Designing a nanobody against a Sphingomonas Rap1a immunity protein

The surface this nanobody covers is built from helices and the loops between them. On the target, Ile18, Met21, Ile66 and Met67 offer hydrophobic side chains, the stretch from Ser63 to Lys68 offers backbone for hydrogen bonding, and Lys34, Arg41 and Lys68 supply positive charge. The target is a Rap1a immunity protein domain-containing protein from an unclassified Sphingomonas, possibly just one domain of it. Every structure and outcome here is a computed prediction, with no affinity measurement behind it.

Target sequence: MSVGTFLTRADALKAQGIGAMLSPEFAALRDEAKAATRQLRAEDEARRAAGKRPIACVPEGSSVGIMKMLDGLNALSPAEKKQPLKDGYARVLAKRYPCG

Starting nanobody: EVQLVESGGGLVQAGGSLRLSCAASGFDVSDANVYWYRQAPGKEREWVAAILFWGGIDYADSVKGRFTISRDNSKNTVYLQMNSLKPEDTAVYYCNVVEIEYDGETTEYWGQGTQVTVSS

A model of the two together, with the target as the first chain:
């Protein structure tokens, strides 16, 4: 799923009001987000094991909230929004938490 | 560390108004669903109002038209404006926060509560 498609579906879900949190569409978007973050964590673990620079350097104990990520994804360029959700997540996290 | 501090409770006569505050630290309320619950003596805790992370708002039927929930992100605080108070609104009011991470994981927090007493 591209960043753009994810954002369009998320916006449509918000129009359903408070009941959206229980909908199958919310669960589907949550699963897409979990898959993207799982892939990023695996890549970062592999990079660290190989002595390479991680994708992002999120401070231990920090939380990255859902709105911070959505705002970051919305601020991406049209070209970046055509990329897979994982790559959008990576770019937002790398910009917010650079490794130097 | 996450902390929630409710305030603004007190004693008020029927027909009066109070504004409750739920001030958060350790996370941004803009990344959370925030709920107000209340519990009268000898009764089960009941839901009163909600404001969702995208701004969606809802109320229990018993308080619609009298209570207003709002959020001030600059103060990291959620408010419950309570107008036209009735003796049956007497309860301890609790702020309940469900923080949502970017991967959809949630963490739930409860405040210690603030007493609201409405005299006839």
């Amino acid at each position: 799923m591209s960043v753009g498609t994810f954002l369009t579906r998320a916006d449509a879900l918000k129009a359903q009001g408070i009941g959206a949190m229980l909908s199958p569409e919310f669960a589907a978007l949550r699963d897409e987000a979990k898959a993207a973050t799982r892939q990023l964590r695996a890549e970062d673990e592999a990079r660290r094991a190989a002595g390479k620079r991680p994708i992002a350097c999120v401070p231990e104990g920090s939380s990255v909230g859902i709105m911070k990520m959505l705002d970051g994804l919305n601020a991406l360029s049209p070209a970046e929004k055509k990329q897979p959700l994982k790559d959008g997540y990576a770019r937002v996290l790398a910009k917010r938490y650079p490794c130097g | 560390e996450v902390q929630l501090v409710e305030s603004g409770g007190g004693l008020v006569q029927a027909g009066g108004s109070l504004r409750l505050s739920c001030a958060a630290s350790g996370f941004d309320v803009s990344d959370a669903n925030v709920y107000w619950y209340r519990q009268a003596p000898g009764k089960e805790r009941e839901w009163v109002a909600a404001i969702l992370f995208w701004g969606g708002i809802d109320y229990a039927d018993s308080v619609k038209g009298r209570f207003t929930i709002s959020r001030d992100n600059s103060k990291n605080t959620v408010y419950l404006q309570m107008n036209s108070l009735k003796p049956e609104d007497t309860a301890v009011y609790y702020c309940n926060v469900v923080e949502i991470e970017y991967d959809g994981e949630t963490t739930e927090y409860w405040g210690q509560g603030t007493q609201v007493t409405v005299s006839s």

Residues are numbered sequentially along each chain, not by an antibody scheme. Mutations are always in the nanobody. Each mutant is made from, and compared with, the best design so far, called the template.

1. F53A and D103F change CDR2 and CDR3. Phe53 rests on the target's Met21, Ile66 and Met67, while Asp103 lies against Thr37 and forms a salt bridge with Arg41. The mutant ranks far lower. Ala53 reaches only Met67, and Phe103 keeps Thr37 but cannot pair with arginine. Lost hydrophobic contact and lost charge pairing could both contribute.

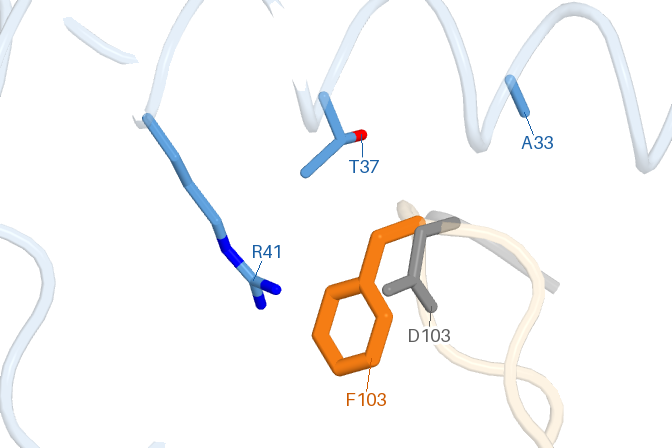
D103F near the target's Ala33, Thr37 and Arg41, with the old side chain gray, the new one orange and target residues blue. Throughout, dashed lines are the polar contacts of just the one model drawn; the description keeps to bonds found in a majority of the models.

2. D31A, I100F and Y102H come together. In CDR1, Asp31 forms a salt bridge with the target's Lys68 and hydrogen-bonds to nearby backbone. In CDR3, Ile100 meets Ile66, and Tyr102 sits among Thr37, Val64, Met69, Tyr89 and Leu93. The calculation disfavors the combination. Phe100 adds Met21 and Phe26, but Ala31 gives up the polar bonds and His102 loses Thr37 and Leu93. Those losses may outweigh the added packing.

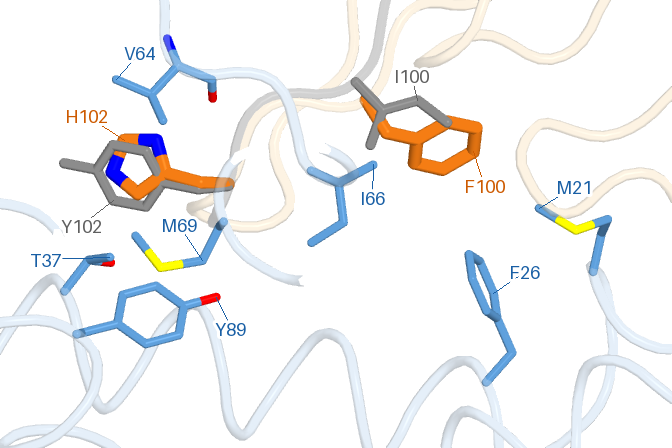
Y102H and I100F with the target's Met21, Phe26, Thr37, Val64, Ile66, Met69 and Tyr89.

3. W54V replaces a CDR2 tryptophan lying on the target's Lys14 and Met21, and E105Q neutralizes a CDR3 glutamate paired with Lys34. This mutant comes out far behind in the prediction. No reliable pose emerges, so its contacts cannot be read. Removing the broad indole ring is a plausible cause, though the charge disappears at the same time.

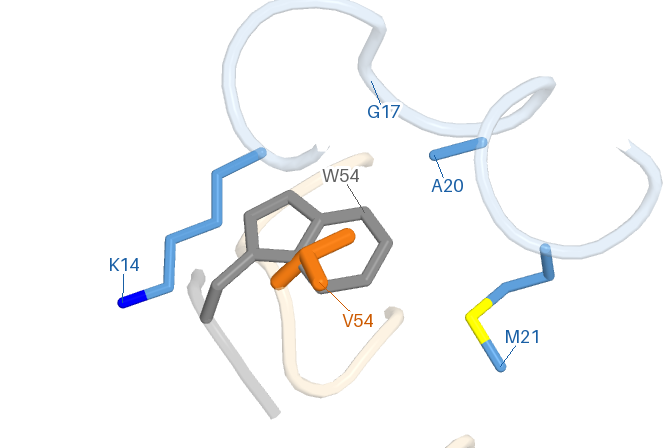
W54V with the target's Lys14, Gly17, Ala20 and Met21.

4. G56A adds a methyl group at a CDR2 position with no stable target contact. E101A shortens a CDR3 residue that touches the target's Ser63 and hydrogen-bonds to the Val64 backbone. The pair is predicted to improve binding and becomes the template. Ala56 only grazes Gly17, and Ala101 brushes Val64 through Ile66. The nanobody's Trp54 gains a hydrogen bond to the Lys14 backbone, while Tyr102 loses Leu93. These small shifts do not clearly explain the gain.

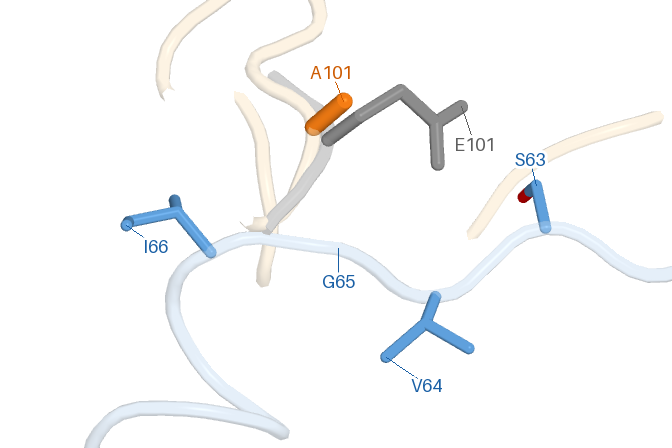
E101A beside the target's Ser63, Val64, Gly65 and Ile66.

5. F53M and A56T both alter CDR2, where Phe53 now contacts the target's Ile66 and Met67 and Ala56 skims Gly17. The mutant ranks about level, and the template stays. Met53 keeps both partners, and Thr56 sits more firmly on Gly17. A long, flexible hydrophobic chain can apparently stand in for the ring in this setting.

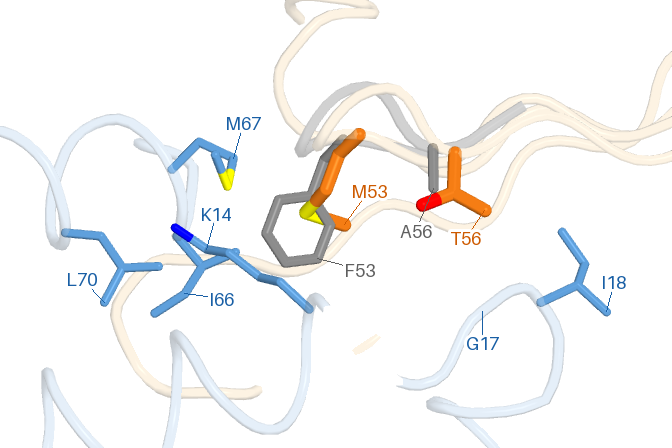
F53M and A56T with the target's Lys14, Gly17, Ile18, Ile66, Met67 and Leu70.

6. F53V and A101I introduce β-branched side chains in place of Phe53, on the target's Ile66 and Met67, and Ala101, lightly against Val64 through Ile66. The calculation strongly disfavors them. Val53 loses Ile66, and Ile101 makes only glancing contacts despite its bulk. Valine, like alanine earlier, may be too short to span the hydrophobic patch.

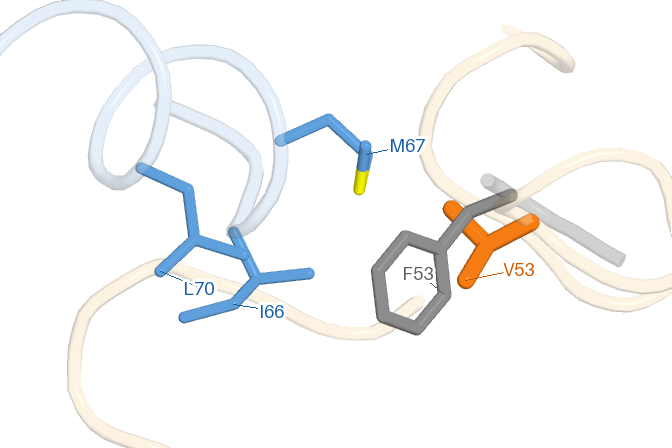
F53V with the target's Ile66, Met67 and Leu70.

7. I100T, A101G and G104I rework CDR3. Ile100 lies on the target's Ile66 and shares a backbone hydrogen bond with it, Ala101 brushes the same stretch, and Gly104 grazes Phe26 and Arg30. The mutant ranks lower. Thr100 keeps both links to Ile66, and Ile104 gains Arg30, Ala33 and Lys34, but the nanobody's Trp54 loses its bond to Lys14. A more polar residue against Ile66, or altered loop flexibility from moving the glycine, may be responsible.

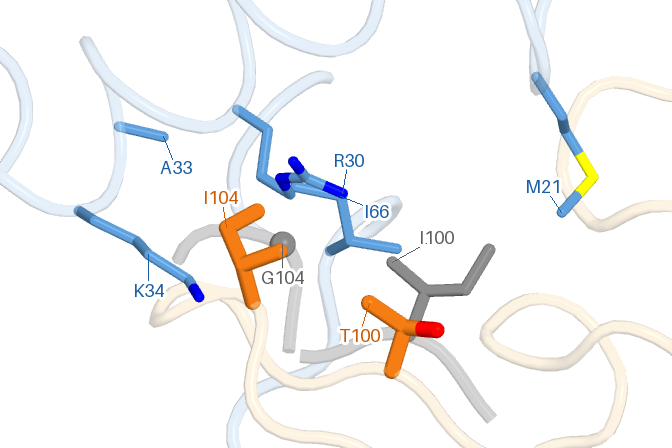
I100T and G104I with the target's Met21, Arg30, Ala33, Lys34 and Ile66.

8. A56N and Y102W enlarge Ala56, at the edge of the target's Gly17, and Tyr102, which contacts Thr37, Val64, Met69 and Tyr89. They are predicted to impair binding. Asn56 settles on Gly17 and Trp102 additionally reaches Leu40 and Leu93, while the nanobody's Trp54 loses Ala20 and its bond to Lys14. Touching more residues need not mean fitting better, and the larger side chains may shift the pose.

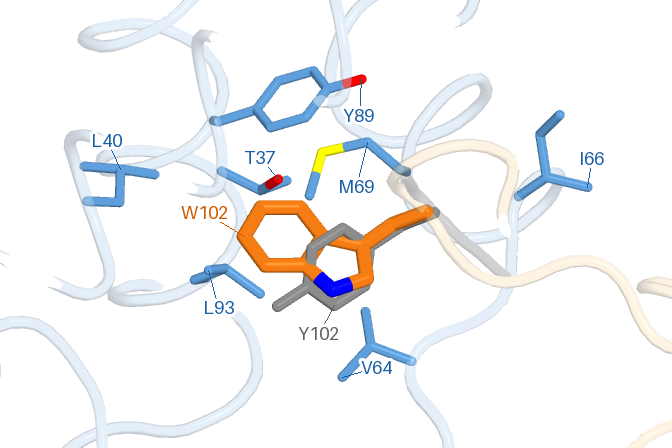
Y102W among the target's Thr37, Leu40, Val64, Ile66, Met69, Tyr89 and Leu93.

9. F53L, I100L and A101L put leucine at three positions that all touch the target's Ile66, with Phe53 also covering Met67. The result comes out behind in the prediction. Leu100 adds Phe26 and Leu101 remains peripheral, but Leu53 retains only Met67. Losing Ile66 from position 53 again accompanies a decline, which suggests that reach matters there.

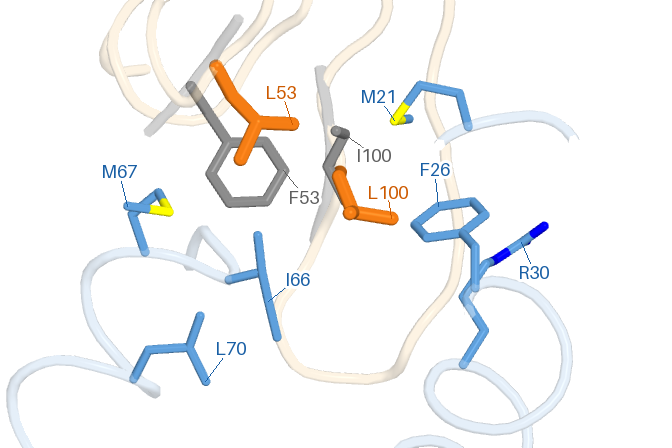
I100L and F53L with the target's Met21, Phe26, Arg30, Ile66, Met67 and Leu70.

10. Y35R and Y102V remove tyrosines: Tyr35 just reaches the target's Ile18, and Tyr102 occupies the site lined by Thr37, Val64, Met69 and Tyr89. The mutant ranks far lower. Arg35 finds no lasting partner, and Val102 preserves the backbone hydrogen bonds but loses Thr37. Valine probably underfills the site, although the new charge at position 35 could also be costly.

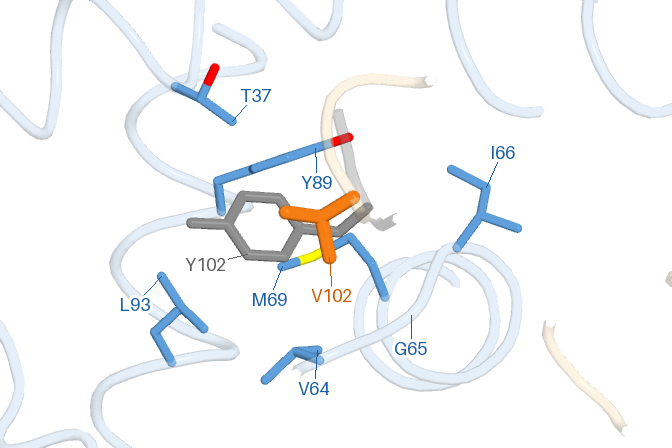
Y102V among the target's Thr37, Val64, Gly65, Ile66, Met69, Tyr89 and Leu93.

11. D31S, E99Y and I100F surround one stretch of the target. Asp31 pairs with Lys68 and bonds to the Met67 and Lys68 backbone, Glu99 hardly touches Ser63, and Ile100 rests on Ile66. The calculation favors this mutant, which becomes the template. Ser31 gives up the salt bridge but hydrogen-bonds to the backbone of Ile66 and Met67. Tyr99 lies on Gly65 and bonds to the Ser63 and Gly65 backbone. Phe100 reaches the target's Phe26, as do the nanobody's Phe53 and Trp54. Backbone bonding and aromatic clustering both seem helpful, but the credit cannot be divided.

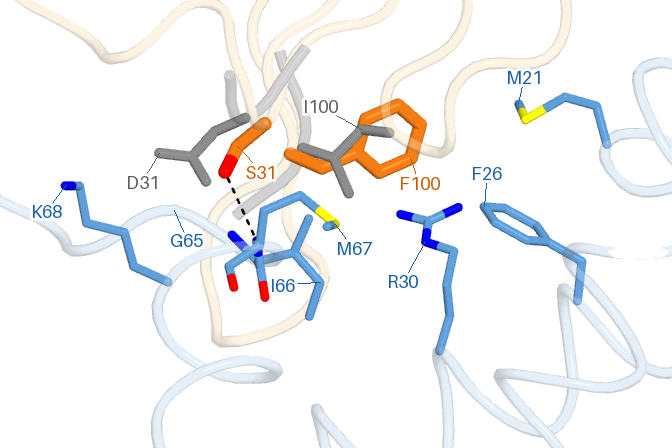
D31S and I100F with the target's Met21, Phe26, Arg30 and Gly65 through Lys68.

12. L52Y and I57L change CDR2, where Leu52 contacts the target's Ile18 and Met21 and Ile57 grazes Ile18. Predicted binding is essentially unchanged, so the template is kept. Both replacements retain their predecessors' partners, suggesting that there is room for a ring at position 52 but little reward for it.

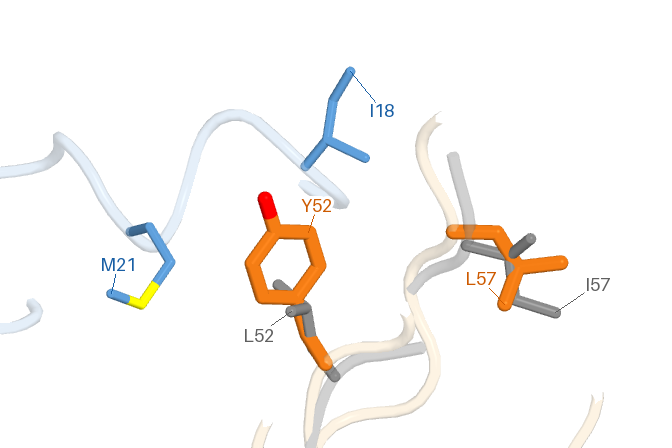
L52Y and I57L with the target's Ile18 and Met21.

13. D28Y, S30V and F53W enlarge residues in CDR1 and CDR2. Asp28 forms a salt bridge with the target's Lys68, Ser30 brushes Met67, and Phe53 covers Phe26, Ile66 and Met67. The mutant is disfavored by the calculation. Val30 packs against Met67, but Tyr28 has no stable contact, and Trp53 trades Phe26 for Lys14 and Leu70. The nanobody's Trp54 also loses Phe26. Either the broken salt bridge or the disturbed aromatic cluster could account for the drop.

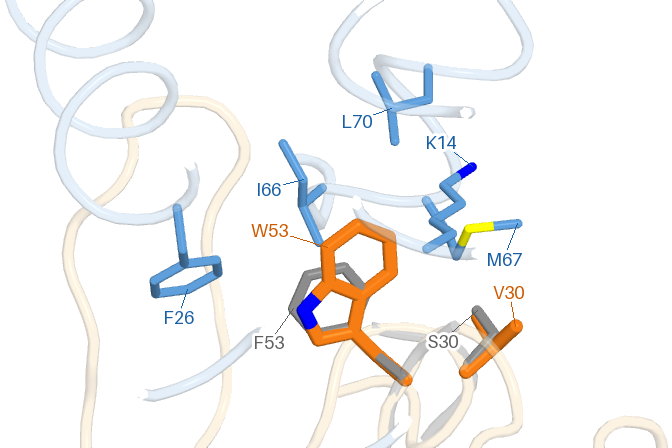
F53W and S30V with the target's Lys14, Phe26, Ile66, Met67 and Leu70.

14. L52D and D58G change Leu52, on the target's Ile18 and Met21, and Asp58, also on Ile18. The mutant comes out ahead in the prediction and is the new template. Asp52 keeps both partners, while Gly58 scarcely touches Ile18. The nanobody's Phe53 regains Met21, and Trp54 leaves Ala20 and adds Ala10 and Leu13. Aspartate is an unlikely match for hydrophobic neighbors, so the benefit may be indirect, with CDR2 seating its aromatic rings better.

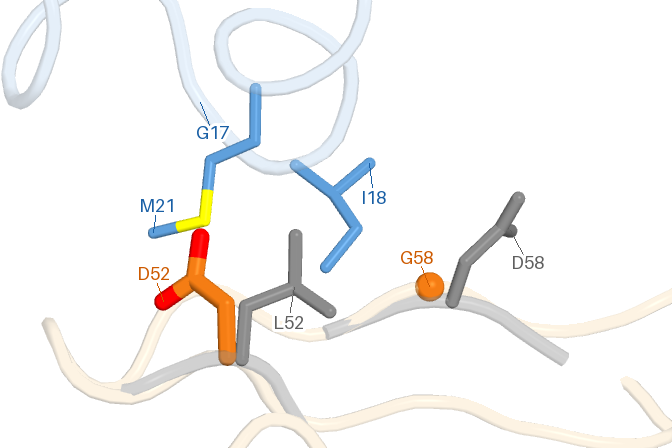
L52D and D58G with the target's Gly17, Ile18 and Met21.

15. W54F and Y102F swap aromatic residues. Trp54 spans the target's Ala10, Leu13, Lys14, Met21, Phe26, Met67 and Leu70, and Tyr102 contacts Val64, Met69, Tyr89 and Leu93. The mutant ranks about the same and does not replace the template. Phe54 keeps all but Phe26, while Phe102 adds Thr37 and retains the backbone bonds. At both sites, the ring seems to matter more than its polar group.

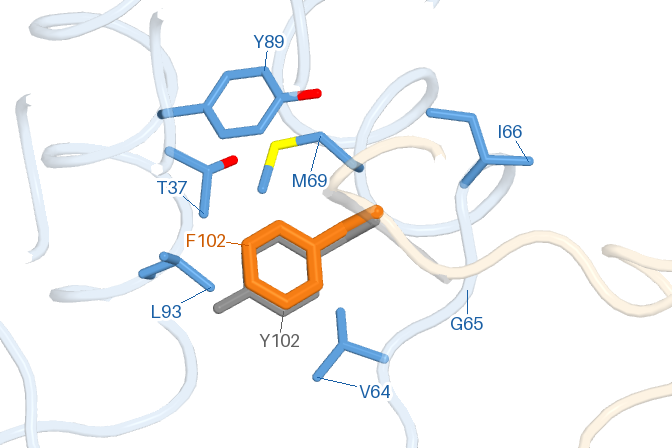
Y102F among the target's Thr37, Val64, Gly65, Ile66, Met69, Tyr89 and Leu93.

16. F53M and Y99W replace Phe53, on the target's Met21, Phe26, Ile66 and Met67, and Tyr99, which hydrogen-bonds to the backbone from Ser63 to Gly65. The pair is predicted to impair binding. Met53 keeps every partner, whereas Trp99 lies along the loop without those hydrogen bonds. Since methionine was tolerated in an earlier template, the loss of tyrosine's bonding is the likelier cause.

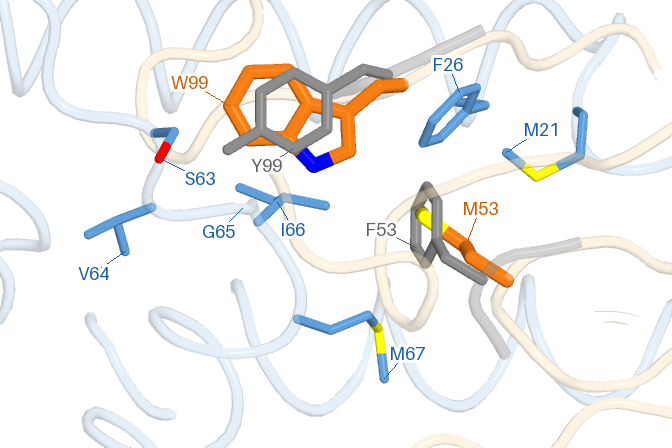
F53M and Y99W with the target's Met21, Phe26 and Ser63 through Met67.

17. G26A alters a CDR1 glycine just touching the target's Ser63, and E105Q alters a glutamate now simply resting against Lys34. The calculation shows no clear preference, and the template stands. Ala26 still grazes Ser63, and Gln105 only brushes Arg30 and Lys34. This charge looks dispensable here, which points toward W54V as the main problem in mutant 3, although the template differed.

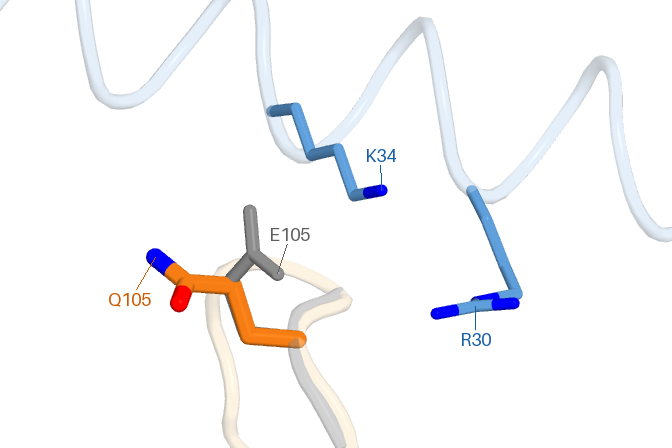
E105Q beside the target's Arg30 and Lys34.

18. D28Q and S31I change CDR1, where Asp28 pairs with the target's Lys68 and Ser31 lies on Gly65, bonding to the Ile66 and Met67 backbone. The mutant ranks far lower. Gln28 makes no persistent contact, and Ile31 merely skims Gly65. The nanobody's Trp54 also loses Ala10 and Phe26. Removing these polar anchors together probably unsettles the wider interface.

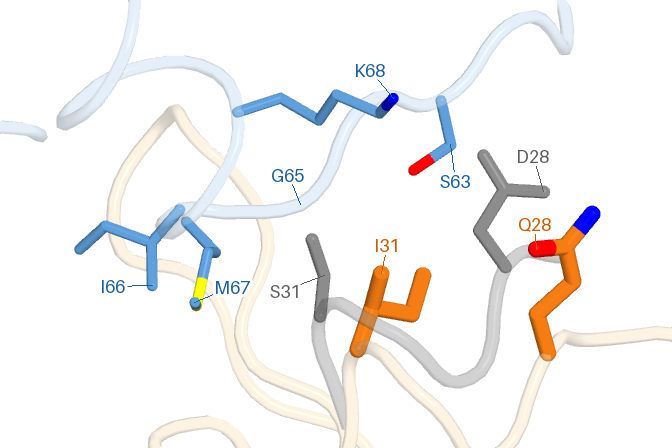
S31I and D28Q with the target's Ser63 and Gly65 through Lys68.

The best design overall is mutant 14, carrying D31S, L52D, G56A, D58G, E99Y, I100F and E101A. It ranks far higher than the start, and its interface is predicted with confidence.

Final nanobody: EVQLVESGGGLVQAGGSLRLSCAASGFDVSSANVYWYRQAPGKEREWVAAIDFWGAIGYADSVKGRFTISRDNSKNTVYLQMNSLKPEDTAVYYCNVVYFAYDGETTEYWGQGTQVTVSS

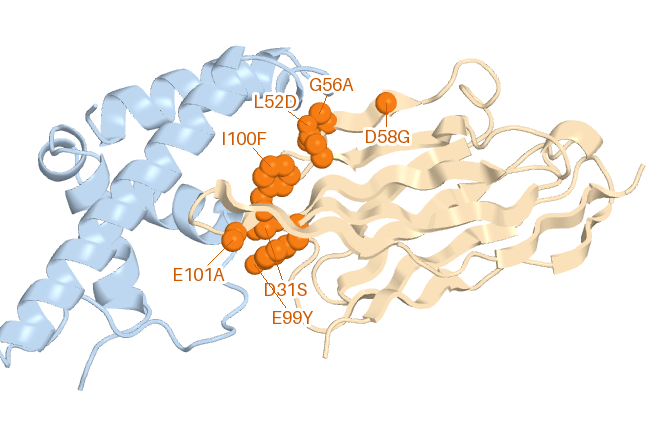
The whole final complex, with the target pale blue, the nanobody pale orange and side chains that differ from the start as orange spheres.

The predictions favor a nanobody that covers the target's hydrophobic patch around Met21, Phe26, Ile66 and Met67 with aromatic rings at positions 53, 54 and 100. Methionine can serve at 53 and phenylalanine at 54. Position 102 does best with tyrosine or phenylalanine against the target's Val64, Met69, Tyr89 and Leu93.

Along the target's Ser63 to Met67 stretch, the favored design bonds to backbone through a small hydroxyl side chain at 31, tyrosine at 99, and its own main chain at 100 and 102. Aspartates at 28 and 103 pair with the target's Lys68 and Arg41, while the charge at 105 appears optional. Small residues at 56, 58 and 101 accompany the predicted gains.

Because mutations were tested in groups, the warnings are inferences. The predictions argue against short side chains or tryptophan at 53, valine at 54, and histidine, valine or tryptophan at 102. They also discourage removing the acid at 28, or giving up hydrogen bonds at 31 and 99 for nonpolar contact.